# Mutating a nanobody against the growth inhibitor PemK

The target is the growth inhibitor PemK from an unclassified Mesorhizobium.

Target sequence: MADIPANGSIIRFPYLWAWQRDKGETEGRKSRPVCMVLAIPSGNQTNLILLAISGTPPRSDQTALEIPQLECRRAGIRDWKDAWITVSEFNHDIAEHSFYYDPNTEVLGSFSKGFLAKVAAAFKPFLARPSARISRTD

Starting nanobody, numbered sequentially along the chain: QVQLQESGGGLVQAGGSLRLSCAASGNFISRHSMGWYRQAPGKEREFVAAINVRGYTKYADSVKGRFTISRDNAKNTVYLQMNSLKPEDTAVYYCASLNIGYWGQGTQVTVSS

Predicted structure:
């Protein structure tokens, strides 16, 4: 199971929101589409950086980009009327040892190169913030 | 299309036990991480237990030591053994895949004091 989807791939993942972690939850309440914005090799391990996609507008403490309808179709969420990708927080996992990453899951789609670049630019200031990181590696 | 079918719910007195089952056709359950979730009236759905493709398990703190998740790959079935039940365990229990987004219709568990 060494095949990691390309950057920008959309998969389903049991994403844990920062507000859930702050309440002491550890597992996420359901699977949701996430964008694997980065897959970063480190030794024999692959670090996954996963951004949540939601059909609900962002909370006041979240920064998100609205996803254009054409990008929703590319991402495999074409039935969603409104969608946002949250860039102010992320889940971090290690693909090879994750409890949560499912190597048998399918890729739902991907964003265009242009939209992925907008997501990455908006996300970049948050990557180094410890509070934005929700580690799933325990 | 995969259908997940829960069974084994019911009414039980506090301190009692129930075993929930979740079945699917084919090999869906043997190939995917599976979990149990519950929703009490007026509350949000919450995580209860999960078993991943490697067989490792995780539990909500509120059920650790009382509930056990297991999987029988030959029967394509996942189980939740619930012991030492408390009134606060009363909820509709759902079987779901952790990643794929399939959910069962739910089975009611009611624990009376």
């Amino acid at each position: 199971m060494a095949d990691i989807p390309a950057n920008g791939s959309i998969i389903r993942f049991p994403y844990l929101w920062a507000w859930q972690r702050d309440k002491g939850e550890t597992e996420g309440r359901k699977s949701r589409p996430v964008c694997m914005v980065l897959a970063i090799p480190s030794g024999n391990q692959t670090n996954l950086i996963l951004l949540a996609i939601s059909g609900t507008p962002p909370r006041s403490d979240q920064t998100a980009l609205e996803i254009p309808q054409l990008e929703c179709r590319r991402a495999g969420i074409r039935d969603w009327k409104d969608a946002w990708i949250t860039v102010s927080e992320f889940n971090h996992d290690i693909a090879e040892h994750s409890f949560y990453y499912d190597p048998n899951t399918e890729v739902l789609g991907s964003f265009s190169k242009g939209f992925l670049a907008k997501v990455a630019a908006a996300f970049k200031p948050f990557l180094a913030r410890p509070s934005a990181r929700i580690s799933r590696t325990d | 299309q995969v259908q997940l079918q829960e069974s084994g719910g019911g009414l039980v007195q506090a301190g009692g036990s129930l075993r929930l089952s979740c079945a699917a056709s084919g090999n869906f359950i043997s190939r995917h991480s599976m979990g149990w979730y519950r929703q009490a009236p007026g509350k949000e759905r919450e995580f209860v237990a999960a078993i991943n493709v490697r067989g490792y398990t995780k539990y909500a703190d509120s059920v650790k030591g009382r509930f056990t998740i297991s999987r029988d790959n030959a029967k394509n079935t996942v189980y939740l053994q619930m012991n030492s039940l408390k009134p606060e365990d009363t909820a509709v229990y759902y079987c779901a895949s952790l990643n794929i987004g399939y959910w069962g219709q739910g089975t009611q568990v009611t624990v009376s004091s």

All structures and changes in binding described here are computed predictions, not measurements.

## V53P and N99S

Carrying V53P in CDR2 and N99S in CDR3, the nanobody is predicted to bind less readily than its parent, the starting sequence. In the parent, V53 only grazes target D102 and P103, while N99 hydrogen-bonds to the backbone of target R12 and Y100 and rests against D102. The variant cannot be placed reliably on PemK, so contacts cannot tell us which mutation is responsible. Neither is kept.

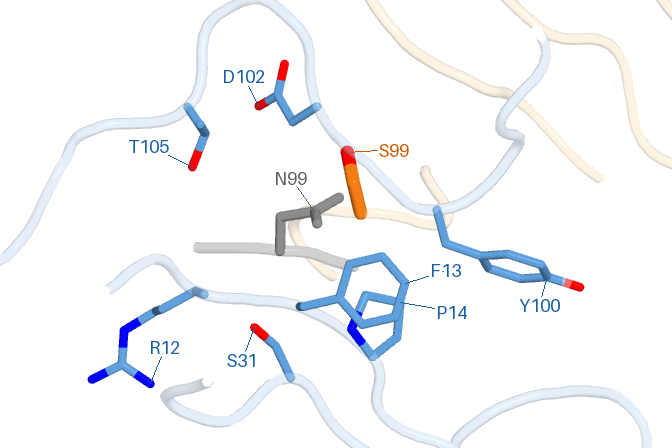
N99S near target R12, Y100 and D102, with the old side chain in gray, the new one in orange and target residues in blue. Throughout, dashed lines are the polar contacts of just the one model drawn; the description keeps to bonds found in a majority of the models.

## I51L and I100L

Predicted binding with I51L in CDR2 and I100L in CDR3 surpasses that of the parent sequence. Either residue at position 51 just brushes target F99, and L100 keeps faint contacts with target R12 and S31 while losing one with T105. The visible gain is next door, where the backbone of binder G101 now hydrogen-bonds to target S31. CDR3 may sit more comfortably, though neither mutation can be credited alone. Both are carried forward.

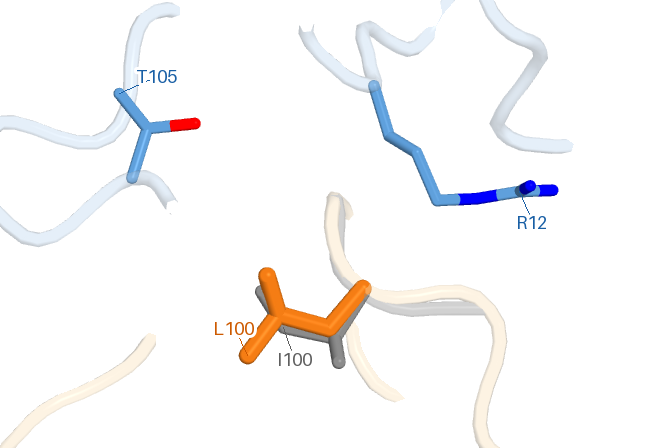
I100L beside target R12 and T105.

## N52Q and Y56H

What N52Q and Y56H do together is sharply reduce predicted binding. In the parent sequence, both CDR2 residues lie against target F99, and N52 also hydrogen-bonds to its backbone. A longer amide and a smaller, more polar ring might spoil that fit, but the variant has no dependable bound model to check. We discard it.

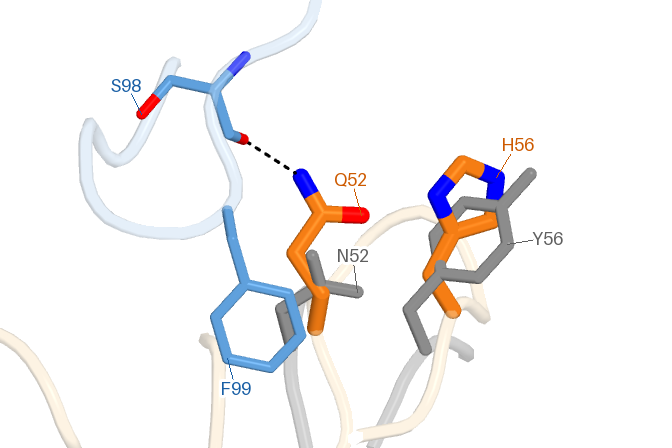
N52Q and Y56H with target S98 and F99.

## N52L and Y56V

The variant with N52L and Y56V is expected to bind far less strongly than the parent sequence. Aliphatic side chains might seem suited to target F99, but leucine cannot make the side-chain hydrogen bonds of asparagine, and valine lacks the broad face of tyrosine. Either could matter, as the new contacts remain unresolved. N52 and Y56 stay.

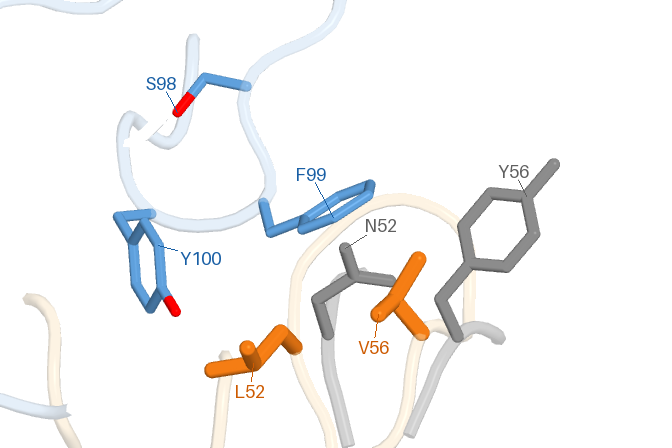
N52L and Y56V near target S98, F99 and Y100.

## R31P and N99P

With R31P in CDR1 and N99P in CDR3, modelled binding is much weaker than for the parent sequence. The backbone of binder R31 normally hydrogen-bonds to target N104, and N99 bonds to target R12 and Y100. Proline has no backbone NH and restricts loop shape, so it could disrupt either site. No convincing complex emerges to show which, and both mutations are dropped.

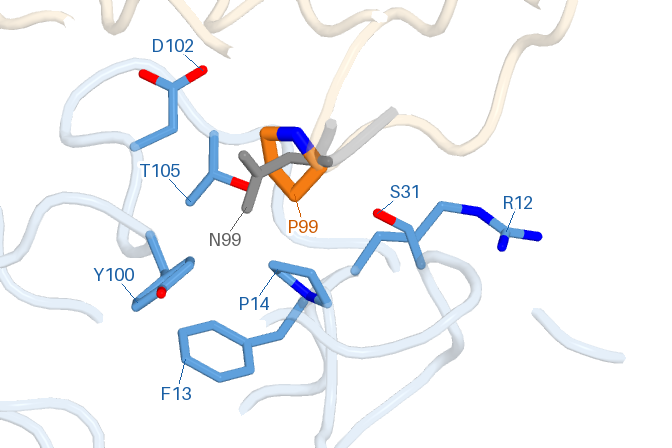
N99P among target residues including R12, Y100 and D102.

## R54G

The predicted effect of R54G, in CDR2, is unfavorable. The arginine hydrogen-bonds to the backbone of target E96, H97 and S98 and leans on H97, whereas glycine holds no steady contact. The nanobody shifts: its S33 engages target F99 and its R31 settles against target N104. However, framework E44 loses its salt bridge to target R29, F47 leaves target E27, and N52 loses its bond to target F99. A side chain at position 54 seems to help anchor the orientation, and the parent sequence stands.

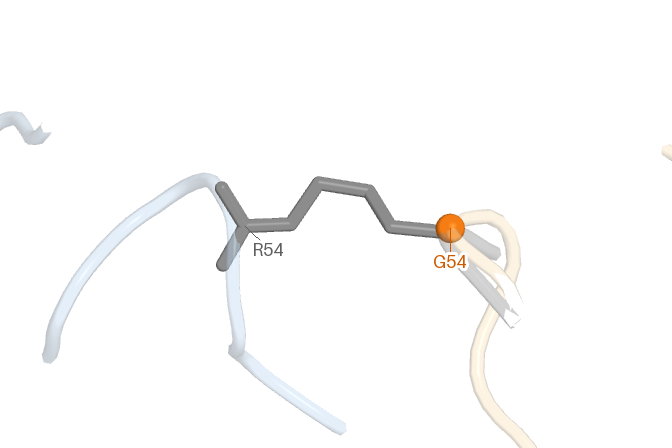
R54G, with the parent nanobody laid onto the variant's pose.

## N99S

Given N99S alone, the nanobody is predicted to bind far more readily. Serine gives up the bond to target R12, keeps one to the backbone of target Y100, and bonds through its own backbone to target S31. In CDR1, R31 and H32 gain packing against target N104 and D102, respectively.

The smaller residue may let the loops seat better. That apparently outweighs the CDR2 contacts lost by N52, R54 and K58, and the approach of binder E44 to the like-charged target E25. N99S joins the parent sequence, which casts suspicion on V53P in the first variant.

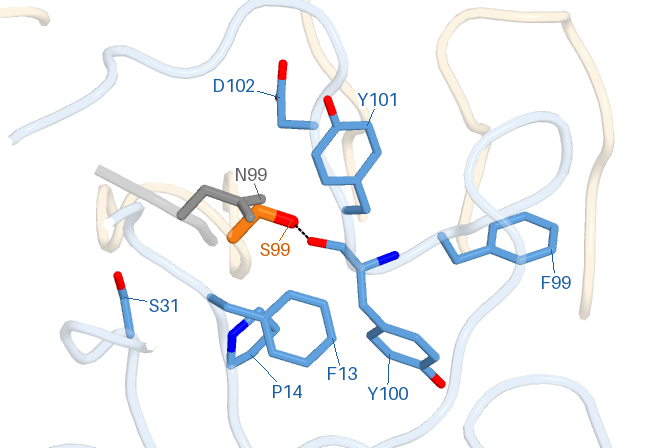
N99S with target P14, S31, Y100 and D102.

## L51I and V53P

Computed binding with L51I and V53P, both in CDR2, trails far behind that of the parent sequence. Locally little changes, as position 51 still skims target F99 and position 53 still meets target P103. Elsewhere, binder R31 loses its bond to target N104, H32 its packing against target D102, and L98 its packing against target P14, despite new contacts from binder S33 and Y37. Proline may distort how the loops sit, but the reversion at 51 could contribute too. Neither is retained.

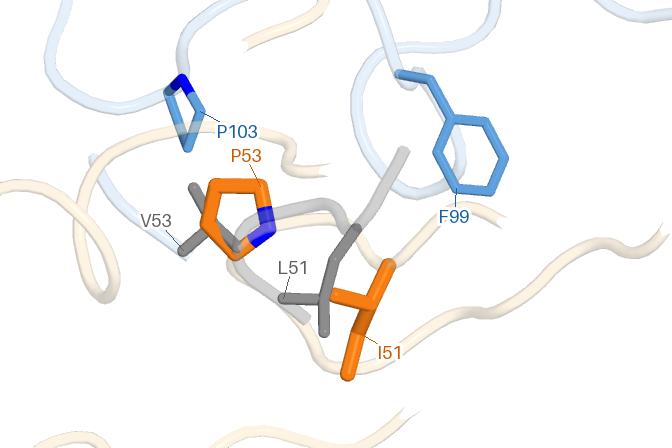
V53P and L51I beside target F99 and P103.

## H32Y

What H32Y does, in CDR1, is greatly reduce expected binding. The histidine hydrogen-bonds to target D102 and nestles against both D102 and N104. Tyrosine is plausibly too long for this polar spot, although the variant's placement is too uncertain to confirm that. H32 stays.

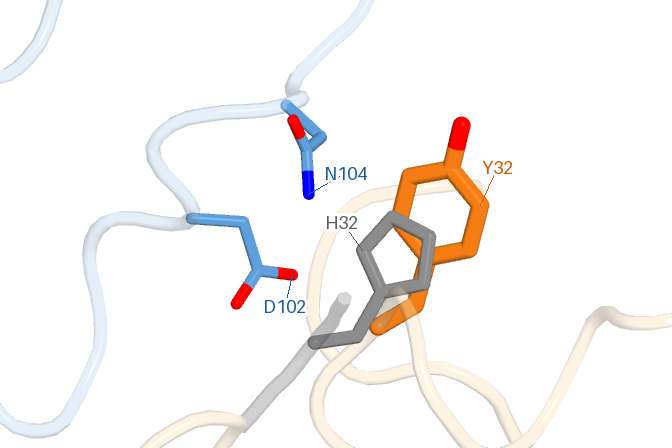
H32Y next to target D102 and N104.

## S99D

The S99D variant is predicted to bind far less strongly than the parent sequence. This CDR3 serine bonds to target S31 and the backbone of target Y100, while the aspartate variant yields no trustworthy complex. Extra bulk and a negative charge near target D102 are the likely problems, so we keep serine.

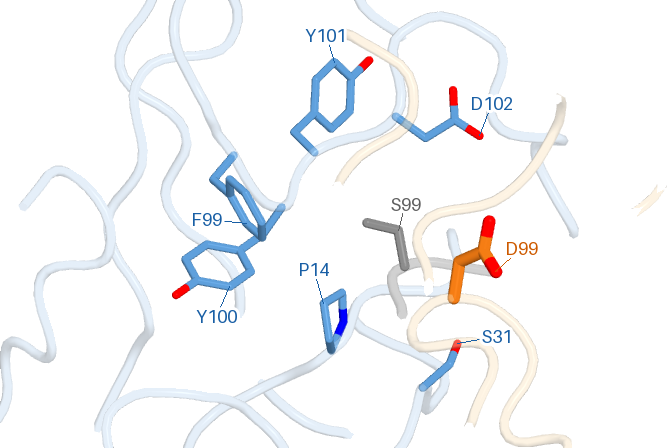
S99D near target S31, Y100 and D102.

## L98G

With L98G in CDR3, predicted binding is much weaker than for the parent sequence. Leucine fits against target P14, E27 and Y100, whereas glycine scarcely reaches target P14 and S31. Neighboring binder S99 also loses its bond to target Y100. Removing the side chain probably leaves a gap and loosens the loop. The mutation is rejected.

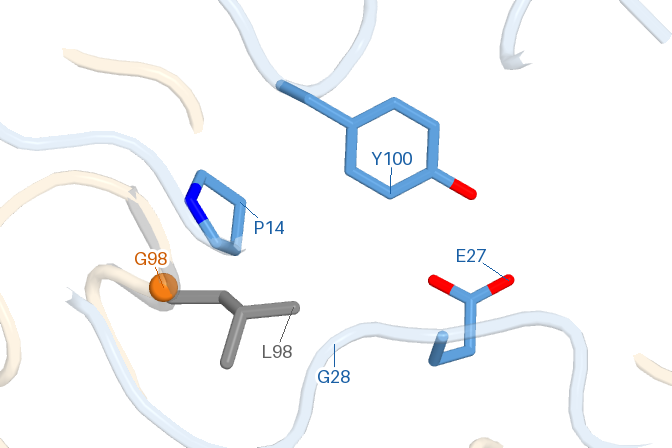
L98G with target P14, E27, G28 and Y100.

## R54D

The computed effect of R54D on binding is favorable. In the current parent sequence, this CDR2 arginine lies against target E96 and bonds to its backbone. Aspartate instead hydrogen-bonds to target H97 and packs against it. A carboxylate is a good partner for histidine, and given the glycine result, the position seems to need a hold on this loop more than a positive charge. R54D is carried forward.

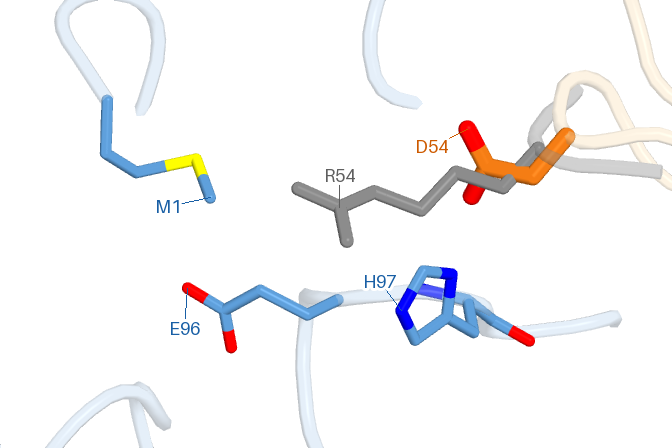
R54D beside target M1, E96 and H97.

## V53R

Bearing V53R in CDR2, the nanobody is expected to bind less readily. Arginine contacts target P103 just as valine does, but binder R31 loses its packing against target N104. A compact nonpolar side chain may suit the proline ring better, though the contacts offer only a partial explanation. V53 remains.

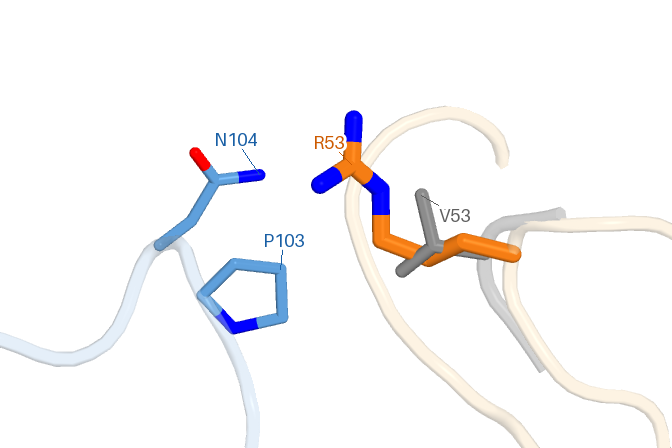
V53R near target P103 and N104.

## L51M and L100H

Modelled binding with L51M in CDR2 and L100H in CDR3 falls short of the parent sequence's. Methionine, like leucine, hardly meets target F99. Binder L100 by now sits against target D102 and T105, whereas histidine only brushes these, R12 and S31. Binder R45 and S99 also lose their bonds to the backbone of target R29 and Y100, respectively. Looser packing at position 100 is a plausible cause, but it is not isolated. Both mutations are dropped.

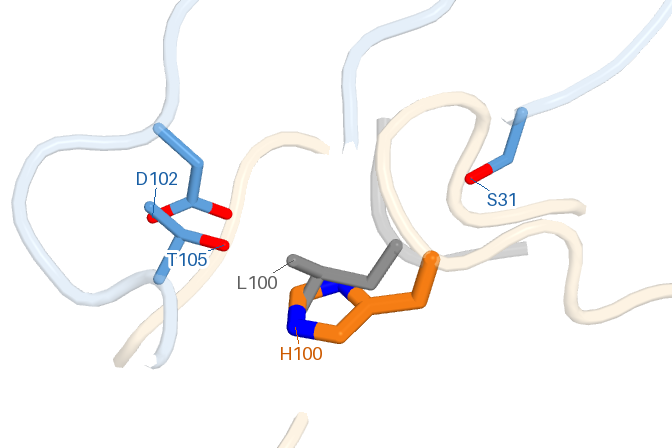
L100H with target S31, D102 and T105.

## S99A

What S99A does, essentially, is leave predicted binding as it was. Alanine loses the hydrogen bond to target Y100, keeps the backbone bond to target S31, and adds packing against target P14. The hydroxyl therefore looks replaceable, suggesting that this CDR3 position mainly needs to be small and uncharged. The parent sequence keeps serine.

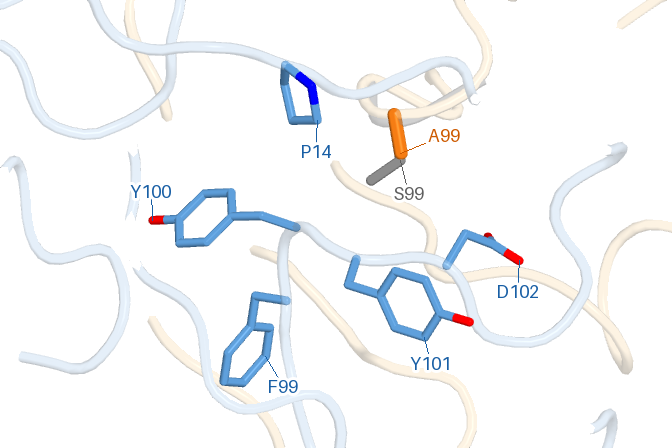
S99A near target P14, Y100 and D102.

## L98N and S99A

The variant with L98N and S99A in CDR3 is predicted to bind about as strongly as the parent sequence. Alanine behaves as before, while N98 trades leucine's packing against target P14 and E27 for a hydrogen bond to the E27 backbone. A polar contact can apparently stand in for a nonpolar one here, at least beside A99. The parent sequence is unchanged.

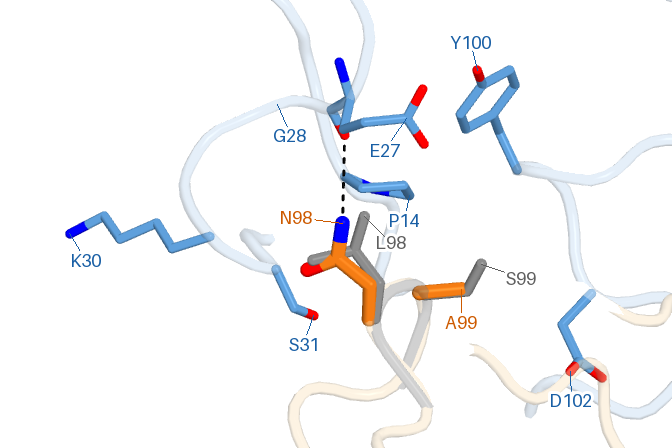
S99A and L98N with target P14, E27, S31 and Y100.

## The design with I51L, R54D, N99S and I100L

The best design overall carries these four mutations. It is predicted to bind far better than the starting nanobody, and its interface is modelled with confidence.

Final sequence: QVQLQESGGGLVQAGGSLRLSCAASGNFISRHSMGWYRQAPGKEREFVAALNVDGYTKYADSVKGRFTISRDNAKNTVYLQMNSLKPEDTAVYYCASLSLGYWGQGTQVTVSS

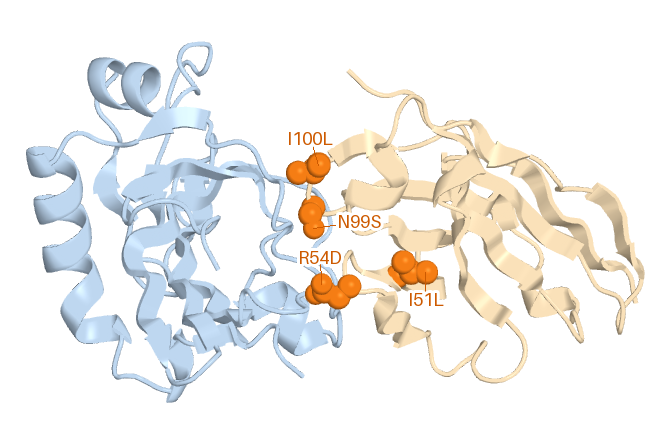
The final complex, with PemK in pale blue, the nanobody in pale orange and the side chains that differ from the start as orange spheres.

## What PemK wants from a binder

The predictions favor a binder that grips the target loop from H97 to T105 with all three CDRs. In CDR2, A50, N52, Y56 and K58 gather around target F99, a compact V53 meets target P103, and position 54 does best with an aspartate bonding to target H97. In CDR1, R31 and H32 hold target N104 and D102. Framework E44, R45 and F47 add contacts with target E27 and R29.

In CDR3, the clearest predicted preference is a small, uncharged residue at 99, either serine or alanine. Position 98 appears to need a side chain that reaches the target, by packing or hydrogen bonding. Leucine is favored at 100, although it changes only alongside position 51.

The models argue against glycine at binder positions 54 and 98, aspartate at 99, tyrosine at 32 and arginine at 53. On the evidence of paired mutations, they also discourage replacing N52 and Y56 together or introducing prolines at 31, 53 and 99.